Mutating a nanobody against a SpoIIAA-like protein

The target was a SpoIIAA-like protein from Mariprofundus: MPAKHDIDNAKKLILTIWRGEASDNELIAAMTRYQQEIRCIRDYQLYNELLDFSHTTKFDLTTKGIKEIGKIAQQSDRPDVQTKVAIVVNSALSFGLSEMYISYRNLLPNSNKELKAFKKRTEALDWLTHTDDTNNS

The binder began as this nanobody: EVQLVESGGGLVQPGGSLRLSCAASDYISSFWYMGWYRQAPGKGREFVAAIYADGKTNYADSVKGRFTISRDNSKNTVYLQMNSLRAEDTAVYYCAADYLYSPGDAYWGQGTQVTVSS

Here is the predicted structure of the unmutated complex.
Amino acid sequence: MPAKHDIDNAKKLILTIWRGEASDNELIAAMTRYQQEIRCIRDYQLYNELLDFSHTTKFDLTTKGIKEIGKIAQQSDRPDVQTKVAIVVNSALSFGLSEMYISYRNLLPNSNKELKAFKKRTEALDWLTHTDDTNNS
Amino acid sequence: EVQLVESGGGLVQPGGSLRLSCAASDYISSFWYMGWYRQAPGKGREFVAAIYADGKTNYADSVKGRFTISRDNSKNTVYLQMNSLRAEDTAVYYCAADYLYSPGDAYWGQGTQVTVSS
Repeated sequence: MPAKHDIDNAKKLILTIWRGEASDNELIAAMTRYQQEIRCIRDYQLYNELLDFSHTTKFDLTTKGIKEIGKIAQQSDRPDVQTKVAIVVNSALSFGLSEMYISYRNLLPNSNKELKAFKKRTEALDWLTHTDDTNNS
Repeated sequence: EVQLVESGGGLVQPGGSLRLSCAASDYISSFWYMGWYRQAPGKGREFVAAIYADGKTNYADSVKGRFTISRDNSKNTVYLQMNSLRAEDTAVYYCAADYLYSPGDAYWGQGTQVTVSS
């Protein structure tokens, strides 16, 4: 499944738009390639991620596929750094699959990423750029 | 091999209620995922509700506020309470479960028919 990456170094953000069909094998291959590609970014493990699936035409994922995808995605984790991953989807099916993935990742040992699903890209971007230390006034 | 057996389906009028049960042959505390799916004639299988090992739940938008998933570990059973039933809820309902560390696919029950008709 095709992907396009935009890197915002000022905001420490990797934005990825995914297209095509998201079956187990397609997404496993795509996530493997994604992990290889983001390693070319200096300090990539400090970046937050937006994964936009709103242009994906079909979802056909199993719990087996979700578990394999989660293990692949864990390769970019750092124990001493917490980053955010926003998953943008636009259907009830894809939202449920995103929540399944998030629940799996939270059960793995050494999970250090905060994951959240959104139906709107603007809400995801707001969440990714929010900090607790930001001015309260 | 884990066996899942659904029960509690039947014929109900619109606005009525049913409770589906999914009895497991193993401890349900061993599953990271248990879910309900449904398939209407001529349609693909669609997600209905899930419960995860941490107690978190998730629902399809079409059933939010009307359906509730729950579990009883002492009975090795997951329930789907279906309220305010509509004609579009008519389908065969399937239970699914998966182990956290299993390399294989999820386990599926054989399904129970729910029919909402006046």

The site was a largely helical surface. One stretch of the target offered Thr63, Lys64 and Lys67, while another placed Glu99 and Ser103 beside the hydrophobic side chains of Met100, Tyr104 and Leu107. The nanobody met it mainly through its binding loops, CDR1, CDR2 and CDR3. Residues were numbered sequentially along each chain, not by an antibody convention. All structures and binding outcomes here were computed predictions, and nothing was measured at the bench.

1. The first mutant, Y52S in CDR2, was a poorer predicted binder than the starting design. Tyr52 had rested against the target's Met100 and Ser103 and hydrogen-bonded to the Met100 backbone. The mutant could not be placed reliably, but serine was probably too short to cover that surface.

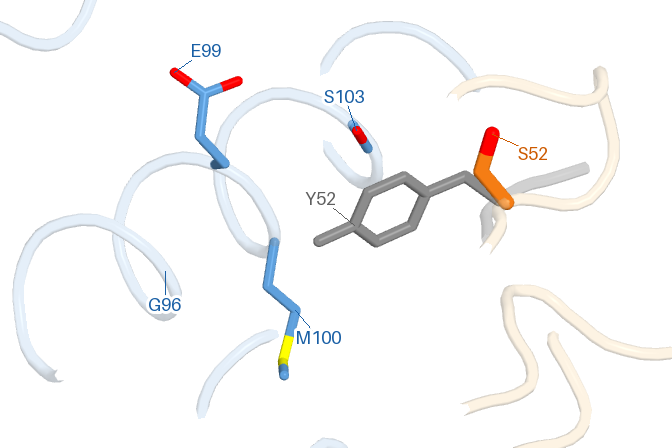
Y52S laid onto the earlier pose, with the old side chain gray, the new one orange, and target Gly96, Glu99, Met100 and Ser103 blue. The close-ups each come from a single predicted structure, whose polar contacts are dashed; only those that persist from model to model count as bonds in the text.

2. With Y99V and G104A together in CDR3, computed binding went down. The binder's Tyr99 had bonded to target Lys67 through its backbone, and its Gly104 had only grazed Lys64 and Lys67. No dependable complex emerged. Either branched valine or the loss of a flexible glycine might have reshaped the loop.

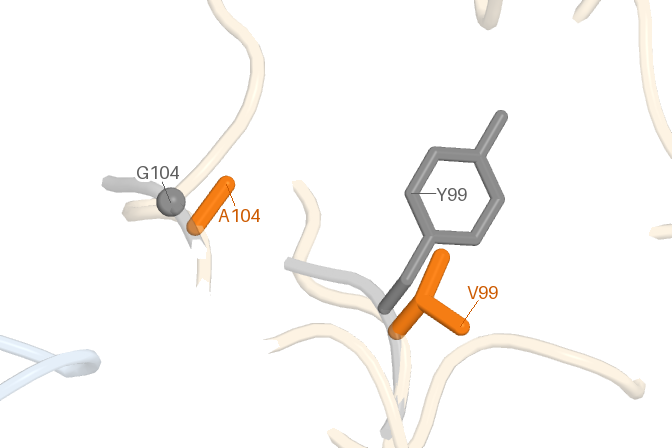
G104A and Y99V, with no target residue near enough to be drawn.

3. N58Q, in CDR2, was expected to help, and this mutant became the best design so far. Asn58 had leaned on target Glu99, whereas glutamine touched Gly96 and hydrogen-bonded to its backbone. The extra methylene apparently brought the amide within reach. The gain came despite the loss of a salt bridge between framework Asp61 and target Lys119.

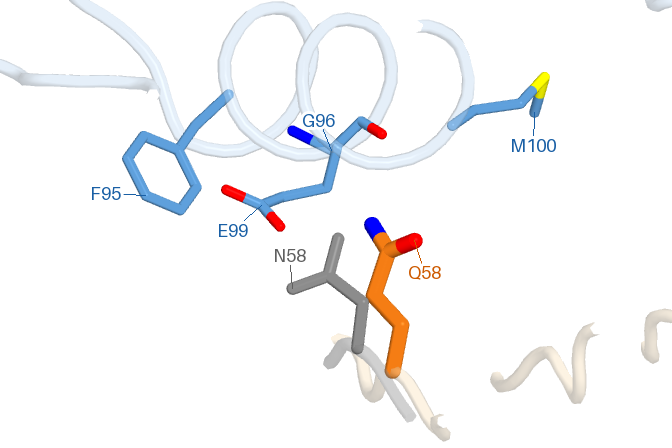
N58Q beside target Phe95, Gly96, Glu99 and Met100.

4. Pairing W32V with Y33T in CDR1 made a far poorer predicted binder. Trp32 had lain against the target's Thr63, Lys67, Met100, Tyr104 and Leu107, and Tyr33 against Thr63 and Met100. The mutant's position was uncertain. Trading both rings for small side chains plausibly left a hollow, though their separate effects could not be told apart.

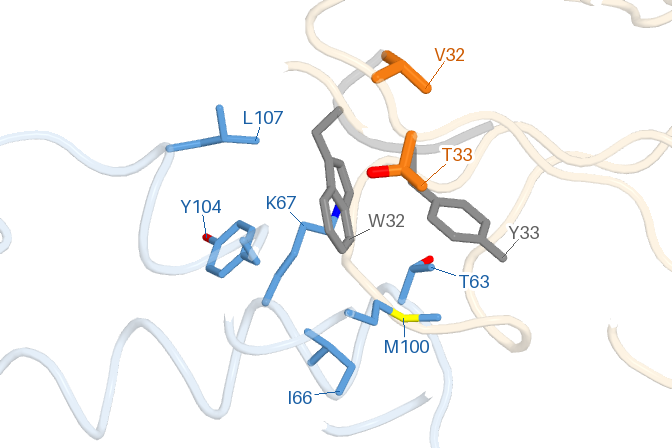
W32V and Y33T laid onto the earlier pose, with target Thr63, Ile66, Lys67, Met100, Tyr104 and Leu107.

5. Computed binding went up with D54G in CDR2, and the mutation was kept alongside N58Q. Asp54 had only brushed target Leu107, and glycine made no lasting contact, but the binder's Lys56 gained a salt bridge to target Glu99. Removing a negative charge beside a hydrophobic residue may have helped, as may freeing Lys56 from a nearby acid.

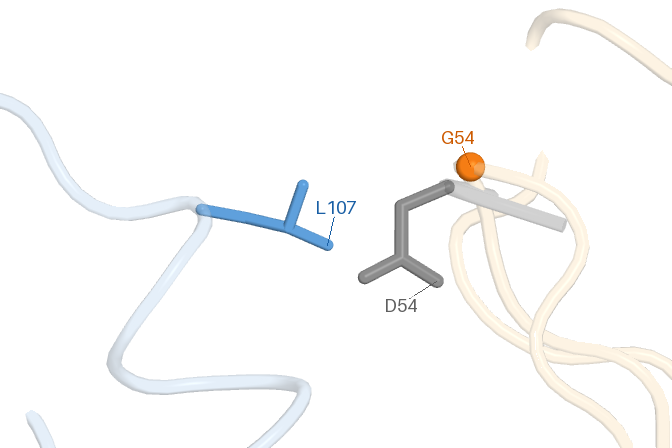
D54G next to target Leu107.

6. The next mutant combined Q58N in CDR2 with L100V in CDR3, and computed binding fell sharply. Gln58 had held the target's Gly96 backbone, while the binder's Leu100 had nestled against Tyr104 and Leu107. No trustworthy arrangement was found. Each side chain lost a carbon, so either or both may have fallen short of their partners.

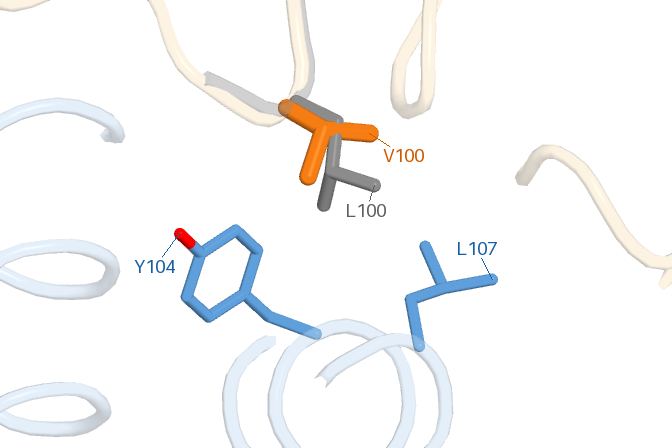
L100V with target Tyr104 and Leu107.

7. P103R, in CDR3, left computed binding about where it was and was not kept. The binder's Pro103 had scarcely reached target Lys64. Arginine put a positive charge near target Lys71, while the binder's Ser102 gained a hydrogen bond to Lys67. The repulsion and the new bond may have cancelled out.

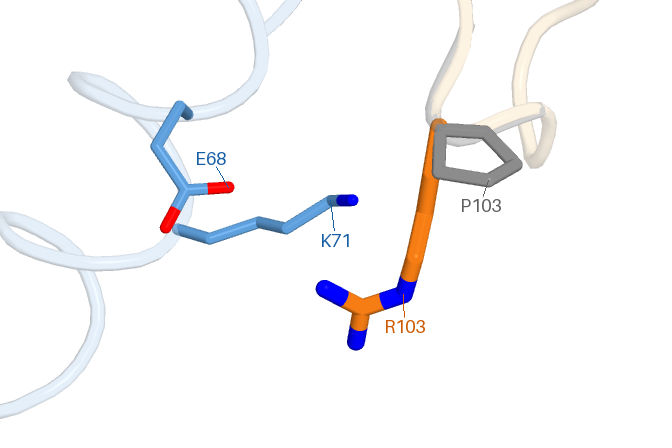
P103R near target Glu68 and Lys71.

8. D105E, also in CDR3, was expected neither to help nor to hurt, so aspartate stayed. The longer glutamate settled against target Lys64, which Asp105 had only skimmed, and the binder's Lys56 gained a hydrogen bond to target Ser103. These contacts did not explain the lack of improvement.

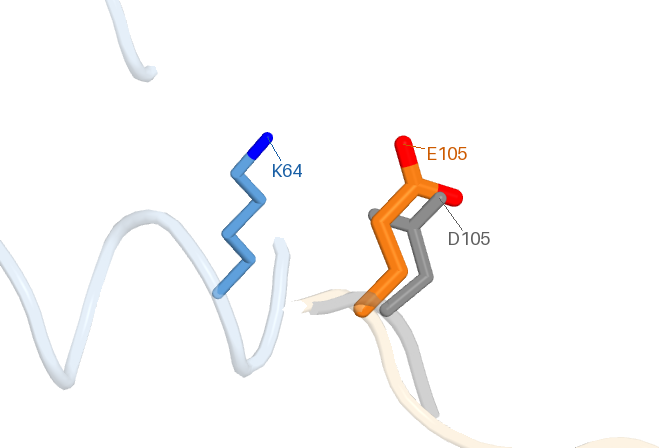
D105E beside target Lys64.

9. The CDR3 mutation D98Y was expected to hurt badly. Asp98 had sat against target Thr63, hydrogen-bonded to it and formed a salt bridge with Lys67. With tyrosine, the nanobody had no well-defined placement. A bulky neutral ring was presumably a poor substitute for a compact acid between a hydroxyl and a positive charge.

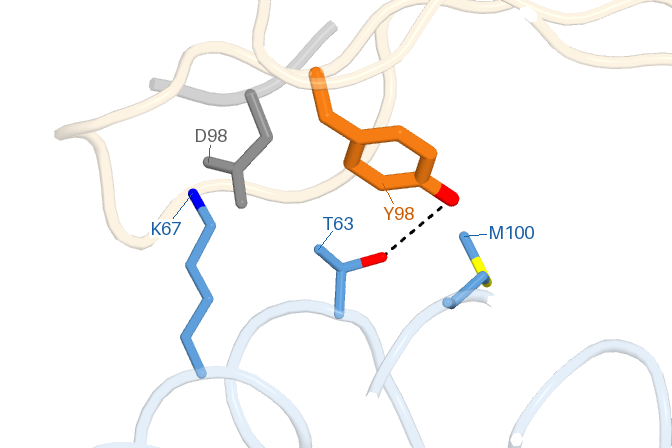
D98Y among target Thr63, Lys67 and Met100.

10. W32Q in CDR1 came with L100W in CDR3, and the result was a much poorer predicted binder. Both original residues had pressed on the target's Tyr104 and Leu107, and the new contacts could not be assigned. Polar glutamine may have given up hydrophobic packing, or the new tryptophan may have crowded the space that leucine had filled.

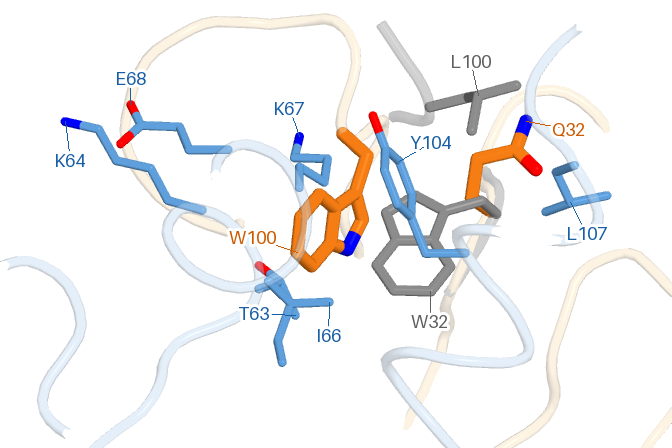
L100W and W32Q laid onto the earlier pose, with target Thr63, Lys64, Ile66, Lys67, Glu68, Tyr104 and Leu107.

11. W32F, made alone, sent computed binding steeply down. Trp32 had spanned the site from target Thr63 and Lys67 to Met100, Tyr104 and Leu107, whereas phenylalanine gave no convincing complex. An aromatic ring was apparently not enough, which suggested that the size and shape of the indole mattered.

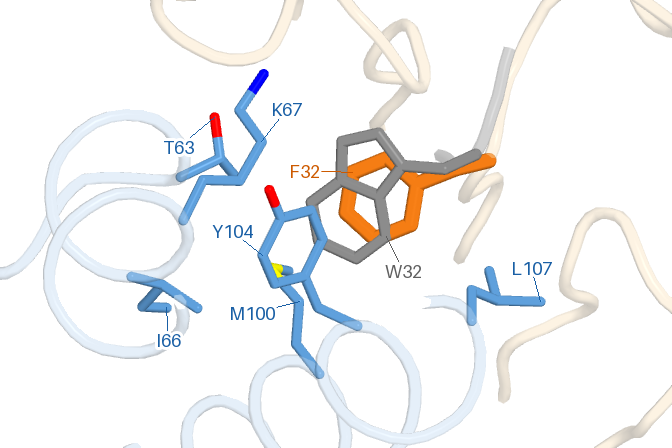
W32F among target Thr63, Ile66, Lys67, Met100, Tyr104 and Leu107.

12. Together, W32M in CDR1 and P103Q in CDR3 were expected to hurt greatly. How this mutant sat on the target was unresolved. The binder's Pro103 had hardly met target Lys64 and had tolerated arginine, so losing the broad packing of Trp32 was the likelier cause, although methionine was never tried alone.

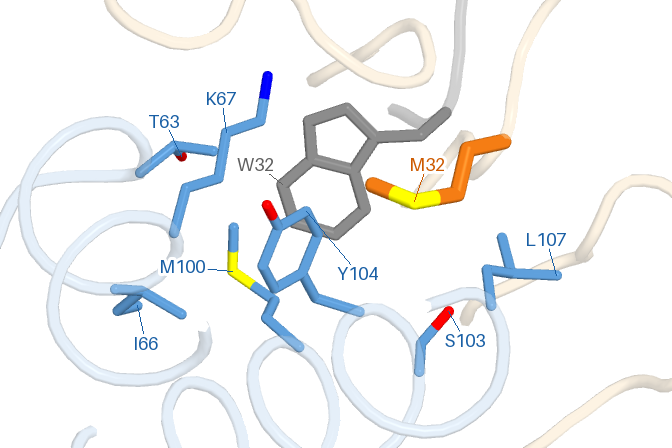
W32M among target Thr63, Ile66, Lys67, Met100, Ser103, Tyr104 and Leu107.

13. The CDR2 pair Y52F and Q58A gave a far poorer predicted binder. Phenylalanine kept tyrosine's contacts with target Met100 and Ser103 and added Glu99. Alanine also touched Glu99, but glutamine's bond to Gly96 was gone. Elsewhere, the binder's Trp32 and Tyr33 left Thr63, its Trp32 reached Ser103, its Phe47 met Gly96, and its Asp61 paired again with Lys119. The nanobody seemed to have shifted, though neither mutation could be singled out.

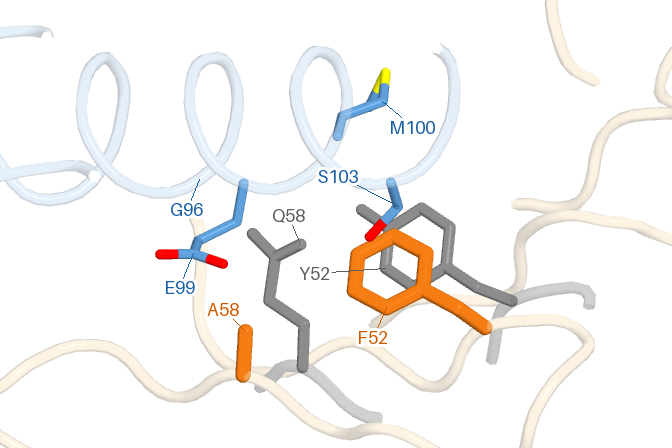
Y52F and Q58A with target Gly96, Glu99, Met100 and Ser103.

14. Y33M in CDR1 and G54N in CDR2 raised computed binding greatly, and both were carried into the best design so far. Tyr33 had rested on target Thr63 and Met100, yet methionine only grazed Thr63. Asn54 lay against target Leu107, offering contact that glycine had lacked without aspartate's charge. Framework Phe47 reached target Met100, the binder's Leu100 backbone hydrogen-bonded to Tyr104, and its Ser102 gained a bond to Lys67. Meanwhile, its Trp32, Gln58 and Asp98 lost packing against Lys67, Gly96 and Thr63, respectively. The interface may have settled into a better fit, with the credit belonging to the pair.

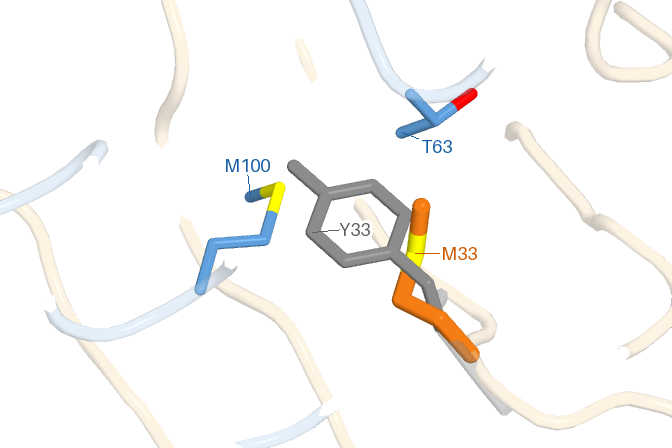
Y33M beside target Thr63 and Met100.

15. When Q58N was made by itself, computed binding dropped a long way. Glutamine's hydrogen bond to the target's Gly96 backbone gave way to faint contact with Gly96 and Met100. In CDR3, the Leu100 backbone lost its bond to target Tyr104, and Ser102 and the Gly104 backbone lost bonds to target Lys67. Glutamine's reach therefore seemed to steady distant parts of the interface too.

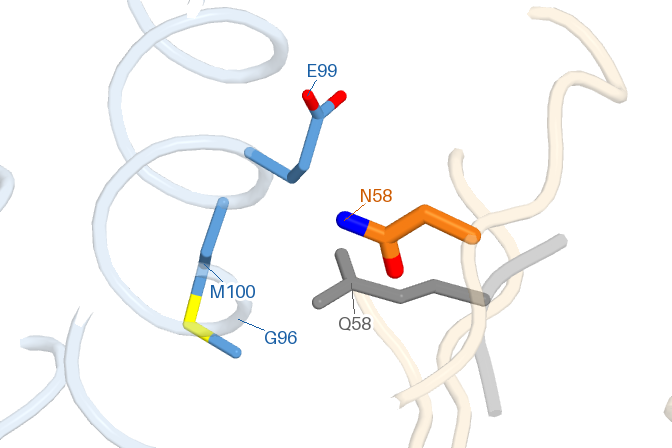
Q58N with target Gly96, Glu99 and Met100.

16. Y52S, tried again on the best design so far, was expected to hurt severely. Tyr52 had still covered target Met100 and Ser103, and serine once more left the complex ill defined. The same direction in both backgrounds suggested a lasting need for the ring.

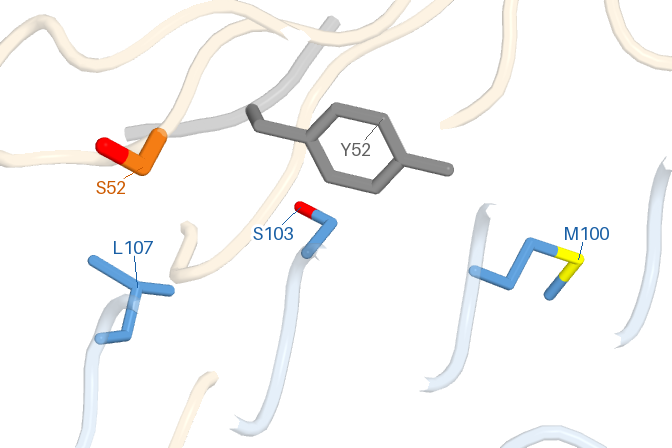
Y52S near target Met100, Ser103 and Leu107.

The best design overall was mutant 14, a far better predicted binder than the start, with a confidently modelled interface. Its net mutations were Y33M, D54N and N58Q.

Its sequence was: EVQLVESGGGLVQPGGSLRLSCAASDYISSFWMMGWYRQAPGKGREFVAAIYANGKTQYADSVKGRFTISRDNSKNTVYLQMNSLRAEDTAVYYCAADYLYSPGDAYWGQGTQVTVSS

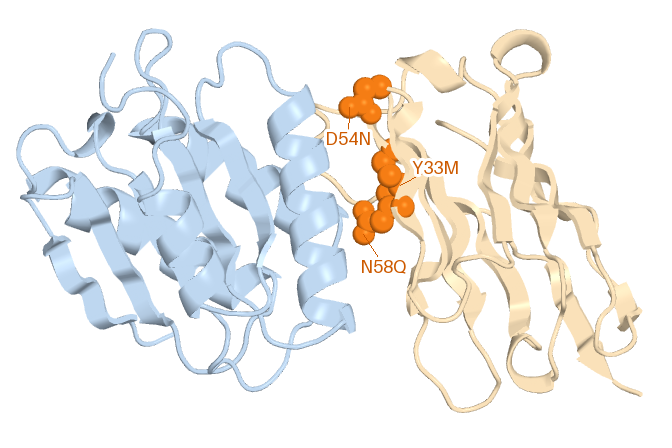
The whole final complex, with the target pale blue, the binder pale orange, and side chains that differ from the start as orange spheres.

So what did this target want? The predictions favored a hydrophobic center, with the binder's Trp32 spanning target Thr63, Met100, Tyr104 and Leu107, and its Tyr52 covering Met100 and Ser103. The binder's Leu100 extended that packing over Tyr104 and Leu108, though it was never mutated alone.

Around this center, they favored polar side chains of suitable length and charge: Asp98 for target Thr63 and Lys67, Gln58 for the target's Gly96 backbone, and an uncharged residue at position 54 beside target Leu107, best as asparagine paired with Met33. The final model also matched the binder's Lys56 with target Glu99 and held target Lys67 with the CDR3 backbone. New side chains at binder positions 103 and 105 offered no predicted gain. The mutations to avoid were those that shrank Trp32, removed the ring at 52, shortened Gln58, or put a bulky neutral residue in place of Asp98.